A nanobody against bacterial lumazine synthase

A glutamate projected from a helix of the target, bacterial 6,7-dimethyl-8-ribityllumazine synthase, toward a cluster of hydroxyl groups on a 122-residue nanobody. All structures here were predicted, and every outcome was computed from them rather than measured.

Target sequence: MKTENLDINLFQDDYSKKKIVIIDTHWNSEIIKPMVKDCKETLEEYKANVHVLSVPGAYEIPYIVGKYLKYERPYFDAIITMGAIIRGETPHFEIISQSISDSILQANMRGKIPIIFGVLTTNSADQARERASYKGKELALSTLSVLDIVFDG

Starting nanobody: EVQLLESGGGEVQPGGSLRLSCAASGFTFSSNVMSWYRQAPGKQREWVSVITSGGSTNYAESVKGRFTISRDNAKNTLYLQMSSLRAEDTAVYYCTSYESFPGSSFDGPQYWGQGTLVTVKP

Predicted complex (target, then binder):
């Protein structure tokens, strides 16, 4: 499902029973702040209960995801991960970017709750700023769209 | 093959206006996020403006209020209307786009045009 093409008319008006956590990072926080703000505000317009937890950097995101998935019935209904890894900040850019993406994919394959991937991986800070200027709303709507999928047959 | 072709650059006096165009082909234009970047001599490429497939726009602080991004989905064309131009706006301007979902949502732009030169004379 393409989240950028979702029309607001496709969503329910009330998600007040849903609890969603955004995991963001202190690393590159100035770049991702607009994205986190937009995501949280969009979710709250649909009445979802939003929590924000900050970790030092992107490498700590999988640890927190693992902690939230520890129980058979996780407390949160969805996790949204947010961060930025910028080429040149570390000599291990490709490895770190791939490792975070693989970790979140594997956590999602456990099928407990949706984990929305929002870690930017760009060649420059300005490219991350461009993405951060609009991805927050996109991530919020993608999260609500996935929460609307019915699996209980 | 994705192709992005910028036009409309040239020389202009301070306070003047220019309209840049970008003809796009090789992808579903209406579904794609489109952006403008620029590179002044000796500087890194910097983001200028973005327009989403749904028409939402954002601008770098240095151009906000002076530049307007727009798109014409029927003509597969992206525009940048520049006004109140200053010497610091002198740069090569690039049209950019992304690979279609699903593989590239979080990366920077994958496709770049050749650029069009804007020179604001002192």
């Amino acid at each position: 499902m393409k989240t950028e093409n979702l029309d607001i008319n496709l969503f329910q008006d009330d998600y007040s029973k849903k609890k969603i956590v955004i995991i963001d990072t202190h690393w590159n926080s100035e770049i991702i702040k607009p994205m986190v703000k937009d995501c949280k505000e969009t979710l709250e317009e649909y009445k979802a209960n939003v929590h924000v937890l900050s970790v030092p950097g992107a490498y700590e995101i999988p640890y927190i995801v693992g902690k939230y998935l520890k129980y058979e019935r996780p407390y949160f209904d969805a996790i949204i991960t947010m961060g930025a890894i910028i080429r040149g900040e570390t000599p291990h850019f490709e490895i770190i970017s791939q490792s975070i993406s693989d970790s979140i994919l594997q956590a999602n394959m456990r099928g407990k709750i949706p984990i929305i991937f929002g870690v930017l991986t760009t060649n420059s800070a300005d490219q991350a700023r461009e993405r951060a200027s609009y991805k927050g709303k996109e991530l919020a709507l993608s999260t609500l769209s996935v929460l609307d999928i019915v699996f209980d047959g | 093959e994705v192709q992005l072709l910028e036009s409309g650059g040239g020389e202009v006096q301070p306070g003047g206006s220019l309209r840049l165009s970008c003809a796009a082909s090789g992808f579903t234009f209406s579904s794609n996020v489109m952006s403008w970047y620029r590179q002044a001599p000796g500087k890194q490429r910097e983001w200028v403006s973005v327009i989403t497939s749904g028409g939402s726009t954002n601008y770098a602080e240095s151009v906000k209020g002076r530049f307007t991004i727009s798109r014409d989905n029927a003509k597969n064309t992206l525009y940048l209307q520049m006004s109140s131009l200053r010497a610091e706006d002198t740069a090569v301007y690039y049209c950019t786009s992304y690979e279609s979902f699903p593989g590239s949502s979080f990366d920077g732009p994958q496709y770049w045009g050749q650029g069009t030169l804007v020179t604001v004379k002192p």

Numbering runs sequentially along each chain, not by an antibody scheme. The glutamate, Glu130, accepted hydrogen bonds from binder Ser35, Tyr37 and Tyr98. Binder Trp47, in the framework, lay along the same helix, while binder Val33, Val50 and Thr52 surrounded target Tyr134. The third binding loop, CDR3, reached past target Arg131 to a neighboring strand. This design was the first running best.

In trial 1, S104N with F106W likely disfavored complex formation by a wide margin. In CDR3, Ser104 had bonded through its backbone to target Arg131, and Phe106 had nestled among target Phe117, Gly118, Leu120, Lys135 and Leu139. The larger indole may not have fitted there, but the variant could not be placed reliably.

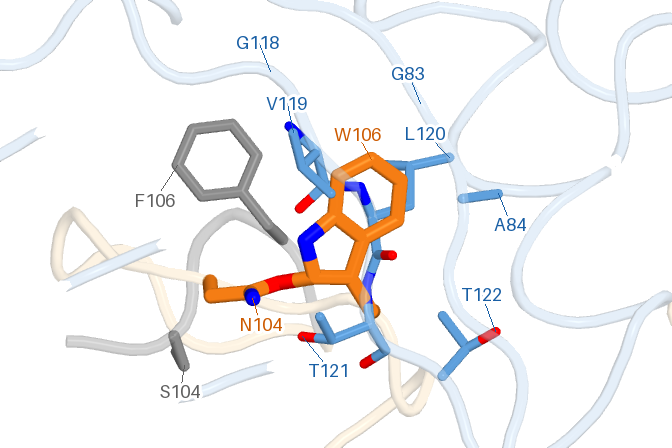
F106W and S104N on the earlier pose near target Gly118, Leu120 and Thr121, with old side chains gray, new ones orange and target residues blue. Each close-up shows one of several predicted models, with close polar atoms joined by dashes; the discussion ignores those that don't recur across predictions.

In trial 2, N58G with S104G was predicted to be strongly unfavorable for binding. Asn58 in CDR2 had rested against target Ser133 and bonded to its backbone. No dependable complex emerged. Glycine would remove that side chain and could loosen both loops.

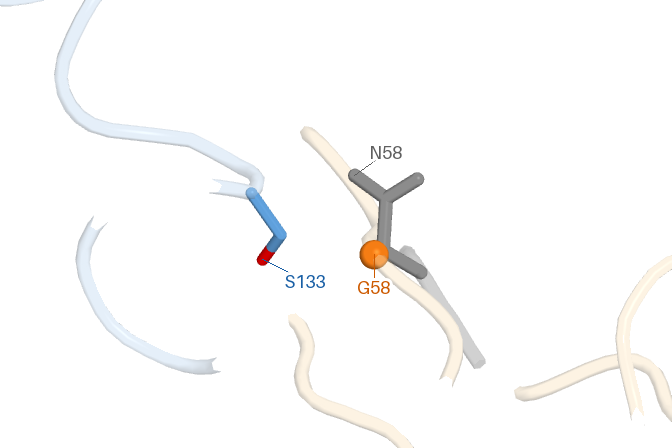
N58G beside target Ser133.

For trial 3, the G54D and S104D variant was built from the running best and was modelled as the stronger binder. Binder Asp104 traded the backbone bond to target Arg131 for a salt bridge with target Lys135, which plausibly outweighed repulsion from target Glu138. Position 54 in CDR2 had no lasting contact before or after, though its contribution was not isolated. Both changes were carried forward.

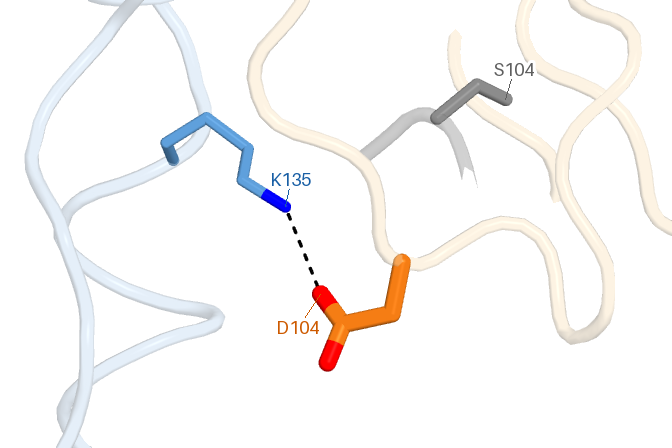
S104D near target Lys135, with the old binder laid onto the new pose.

Trial 4 assessed T52M with D54T, and the computed verdict was a large loss. Thr52 in CDR2 had lain against target Tyr134, whereas binder Asp54 had no regular partner. A long methionine may have crowded the ring, but no trustworthy arrangement was available to show this.

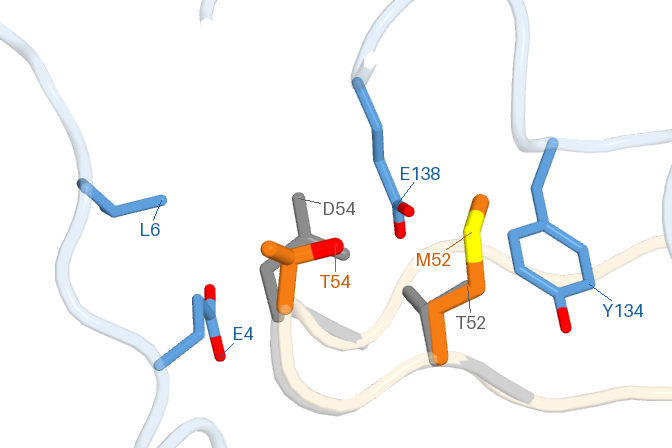
T52M and D54T on the earlier pose near target Glu4, Leu6, Tyr134 and Glu138.

In trial 5, S53R with D54R likely disfavored complex formation severely. Binder Ser53 had grazed target Thr3, its replacement only brushed target Asp7, and position 54 stayed free. Framework Glu46 came near the like charge of target Asp126, but these small differences hardly explained so large a loss.

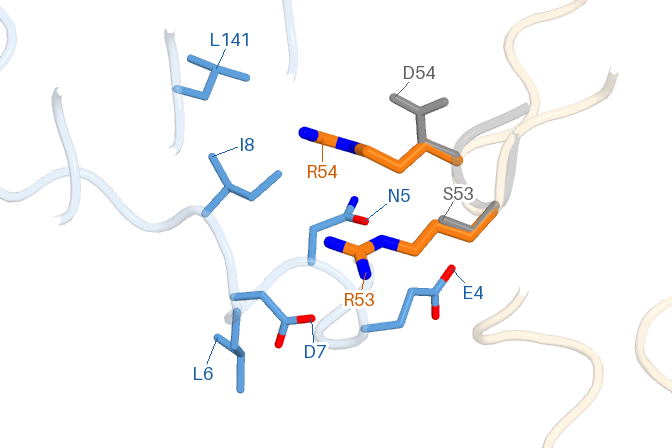
S53R and D54R near target Glu4, Asp7 and Leu141.

In trial 6, D104S with S105A was expected to be unfavorable for binding. Binder Ser104 regained its backbone bond to target Arg131 but gave up the salt bridge to target Lys135. Binder Ala105 kept its backbone bond to that arginine while losing the hydroxyl that had also engaged it. Either missing polar contact could have mattered.

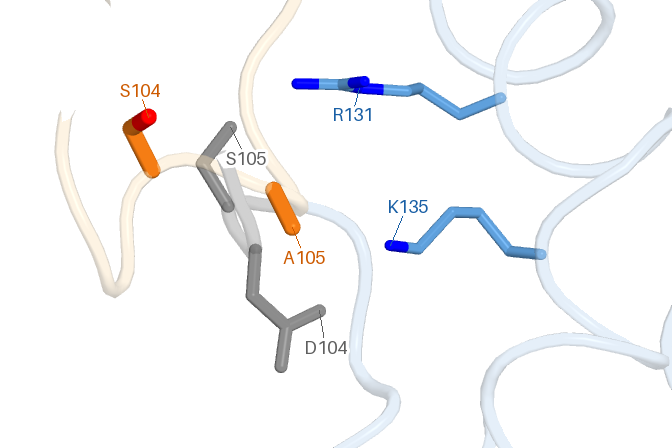
D104S and S105A beside target Arg131 and Lys135.

The V33L and D107T variant of trial 7 was predicted to bind far more weakly than the running best. Val33 in CDR1 had touched target Tyr134, and Asp107 in CDR3 had bonded to target Thr121 and Arg131. Extra bulk beside the ring or loss of the carboxylate might have been responsible, but the variant found no convincing placement.

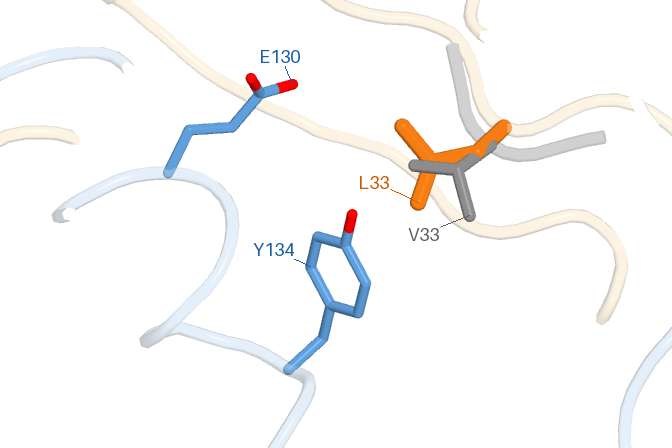
V33L near target Glu130 and Tyr134.

Trial 8 tested Y98F with D107E, and the predicted verdict was a loss. Without its hydroxyl, Phe98 in CDR3 still leaned on target Arg131 but no longer engaged target Glu130. The longer binder Glu107 lost the hydrogen bond to target Thr121, and binder Ser105 lost its backbone bond to the arginine. Even conservative changes seemed to upset this polar geometry.

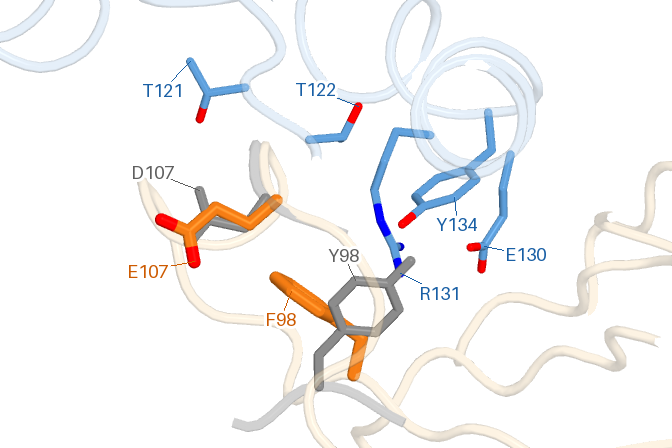
Y98F and D107E near target Thr121, Glu130 and Arg131.

In trial 9, V50K with P109W likely disfavored complex formation greatly. Val50 in CDR2 had sat against target Glu130 and Tyr134, and Pro109 in CDR3 against target Gln127. Lysine might seem a partner for the glutamate, but burying a long, charged side chain is costly, and tryptophan also needs room. With no reliable structure, both explanations remained conjecture.

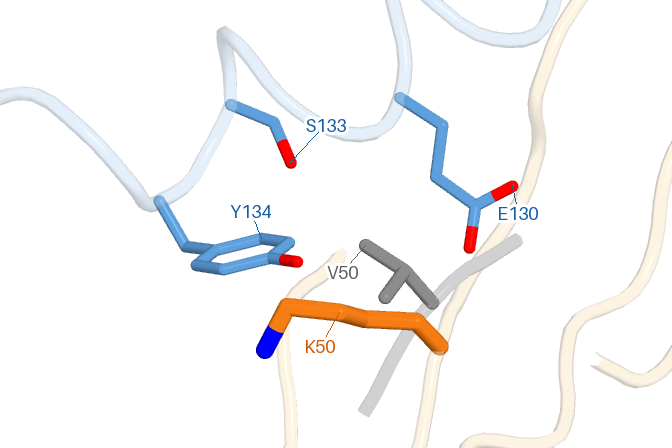
V50K near target Glu130, Ser133 and Tyr134.

In trial 10, D104S with P109E was predicted to be favorable for binding, and the variant became the running best. Binder Glu109 abandoned the proline's contact with target Gln127, and the nanobody shifted. Its restored Ser104 exchanged the salt bridge for contact with target Phe117 and a backbone bond to target Lys135. Binder Tyr98 and Ser100 gained hydrogen bonds to target Tyr134, and binder Tyr37 reached target Asp126. Meanwhile, binder Phe106 let go of target Leu120 and Thr121. Since D104S had also appeared in a weaker variant, its value probably depended on context, with the gain arising from the rearrangement.

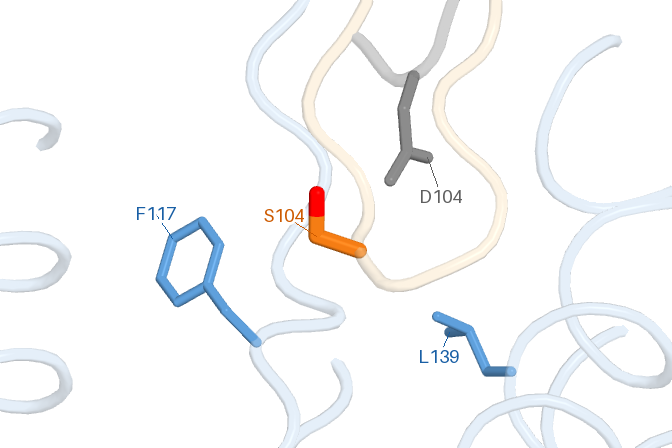
D104S near target Phe117 and Leu139, with the old binder laid onto the new pose.

The N58S and S100Q variant of trial 11 was modelled as neither clearly stronger nor weaker, and was not kept. Binder Ser58 preserved the bond to the backbone of target Ser133. In CDR3, Gln100 bonded to target Glu138 instead of Tyr134 and Lys135, apparently a roughly even exchange.

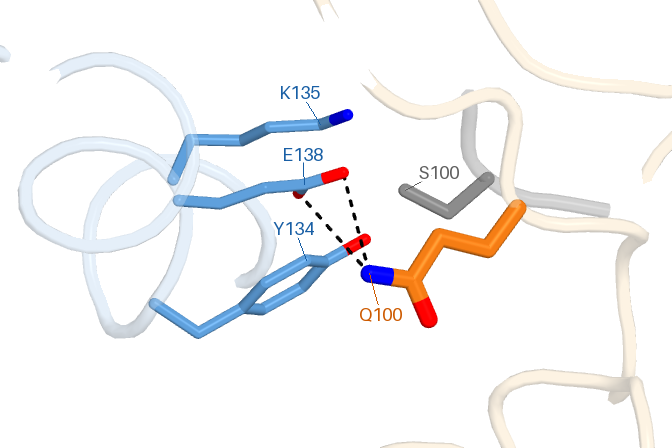
S100Q near target Tyr134, Lys135 and Glu138.

Trial 12 assessed Y98V with P102T, and the computed verdict was a loss. Binder Val98 still touched target Arg131 but could not reproduce the tyrosine's hydrogen bonds to target Glu130 and Tyr134. The backbone bond to target Ser142 merely passed from CDR3 position 102 to Gly103, leaving the missing tyrosine as the likelier cause.

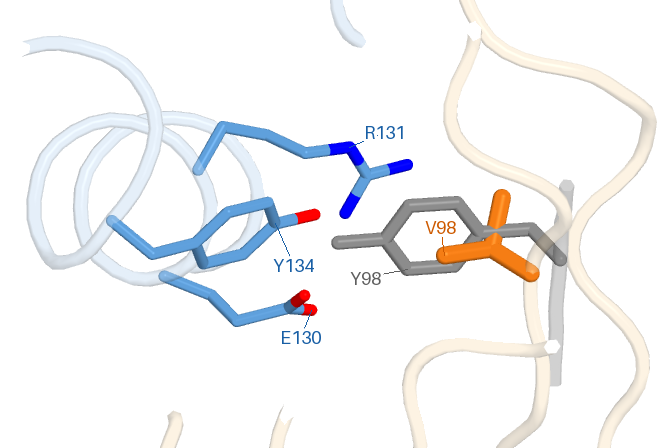
Y98V near target Glu130, Arg131 and Tyr134.

In trial 13, Y98I with F106H likely disfavored complex formation. Binder Ile98 likewise retained only the contact with target Arg131. Binder His106 stayed against target Phe117 and added a hydrogen bond to target Ser101, while binder Asp107 formed a salt bridge with target Lys135. These additions apparently fell short of compensating.

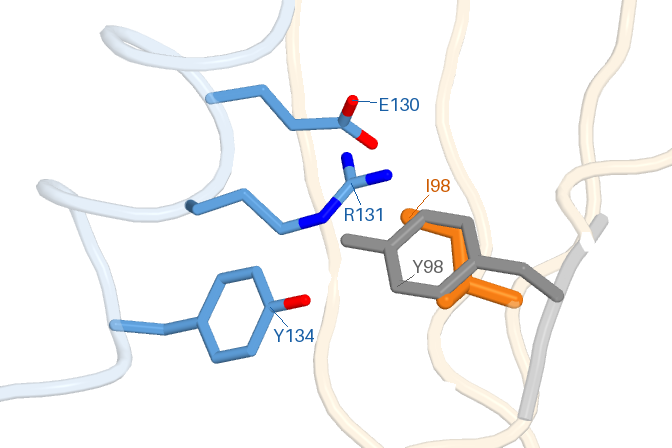
Y98I beside target Glu130, Arg131 and Tyr134.

In trial 14, Y98A with S100A was computed to be unfavorable for binding. Neither alanine held a contact, whereas the two hydroxyl-bearing residues had together bonded to target Glu130, Tyr134 and Lys135. Binder Asp107 took up the latter two partners, seemingly an incomplete repair.

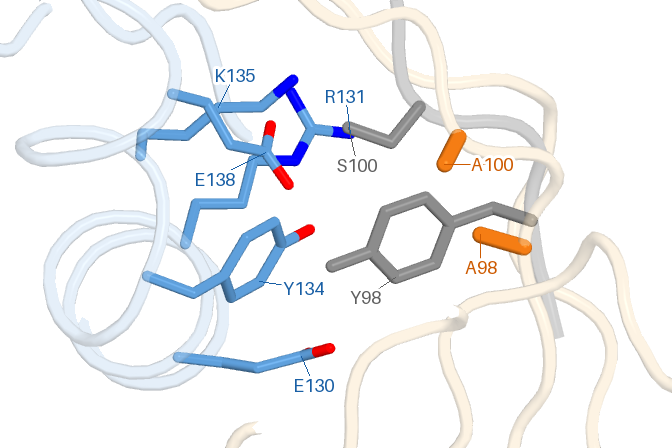
Y98A and S100A near target Glu130, Tyr134 and Lys135.

For trial 15, the S100Q and P102Y variant was built from the running best and was predicted to bind about equally well. Binder Gln100 again turned to target Glu138. Binder Tyr102 exchanged a backbone bond to target Ser142 for packing against target Thr3 and Glu138. The trades appeared to balance, and neither change was kept.

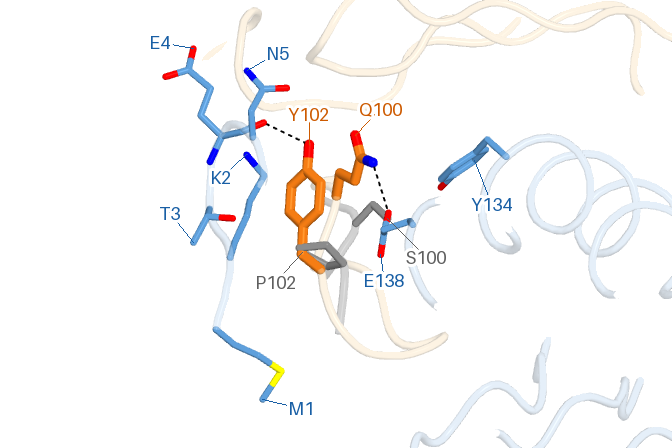
S100Q and P102Y near target Thr3, Tyr134 and Glu138.

Trial 16 tested Y98S with P102L, and the predicted verdict was a loss. Binder Ser98 only skimmed target Arg131, its hydroxyl presumably too close to the backbone to reach target Glu130 or Tyr134. Binder Leu102 settled against target Met1, Thr3 and Leu6, but those N-terminal contacts did not appear to make up the difference.

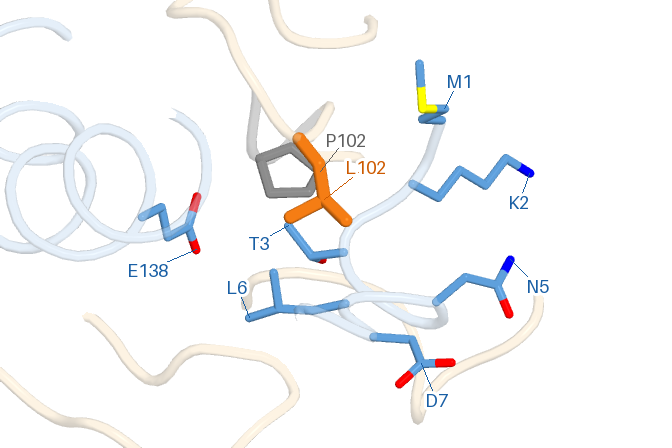
P102L near target Met1, Thr3 and Leu6.

The overall best was the design from trial 10, with a confidently modelled interface and predicted binding far better than at the start. It differed only by G54D and P109E, since position 104 had returned to serine. Neither new residue made a persistent contact, so their influence was probably indirect, perhaps through loop shape or overall charge.

Final nanobody: EVQLLESGGGEVQPGGSLRLSCAASGFTFSSNVMSWYRQAPGKQREWVSVITSDGSTNYAESVKGRFTISRDNAKNTLYLQMSSLRAEDTAVYYCTSYESFPGSSFDGEQYWGQGTLVTVKP

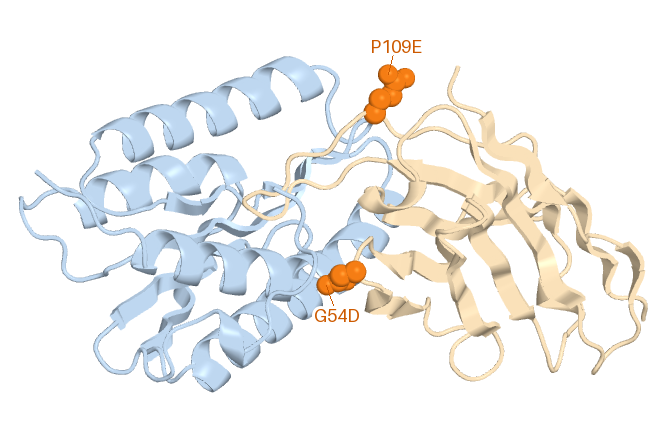
The whole final complex, with the target pale blue, the binder pale orange and the side chains changed by G54D and P109E as orange spheres.

The predictions favored a binder that offered target Glu130 hydroxyl groups from Ser35, Tyr37 and Tyr98. Position 98 seemed to need both the ring's reach and its hydroxyl: every replacement fared worse, although each came with a second change. The preferred design also laid Trp47 along the helix and kept compact Val33, Val50 and Thr52 around target Tyr134. Its Ser104, Ser105 and Phe106 met the strand at target Phe117, and its Asp107 paired with target Arg131. Binder positions 58 and 100 tolerated other hydrogen-bonding side chains, and position 102 accepted tyrosine.

As far as paired changes could show, the predictions argued against added bulk at binder positions 33, 50, 52 and 106, arginines at 53 and 54, and glycines at 58 and 104. They also disfavored giving up hydrogen bonds to the central glutamate in return for contacts at the rim.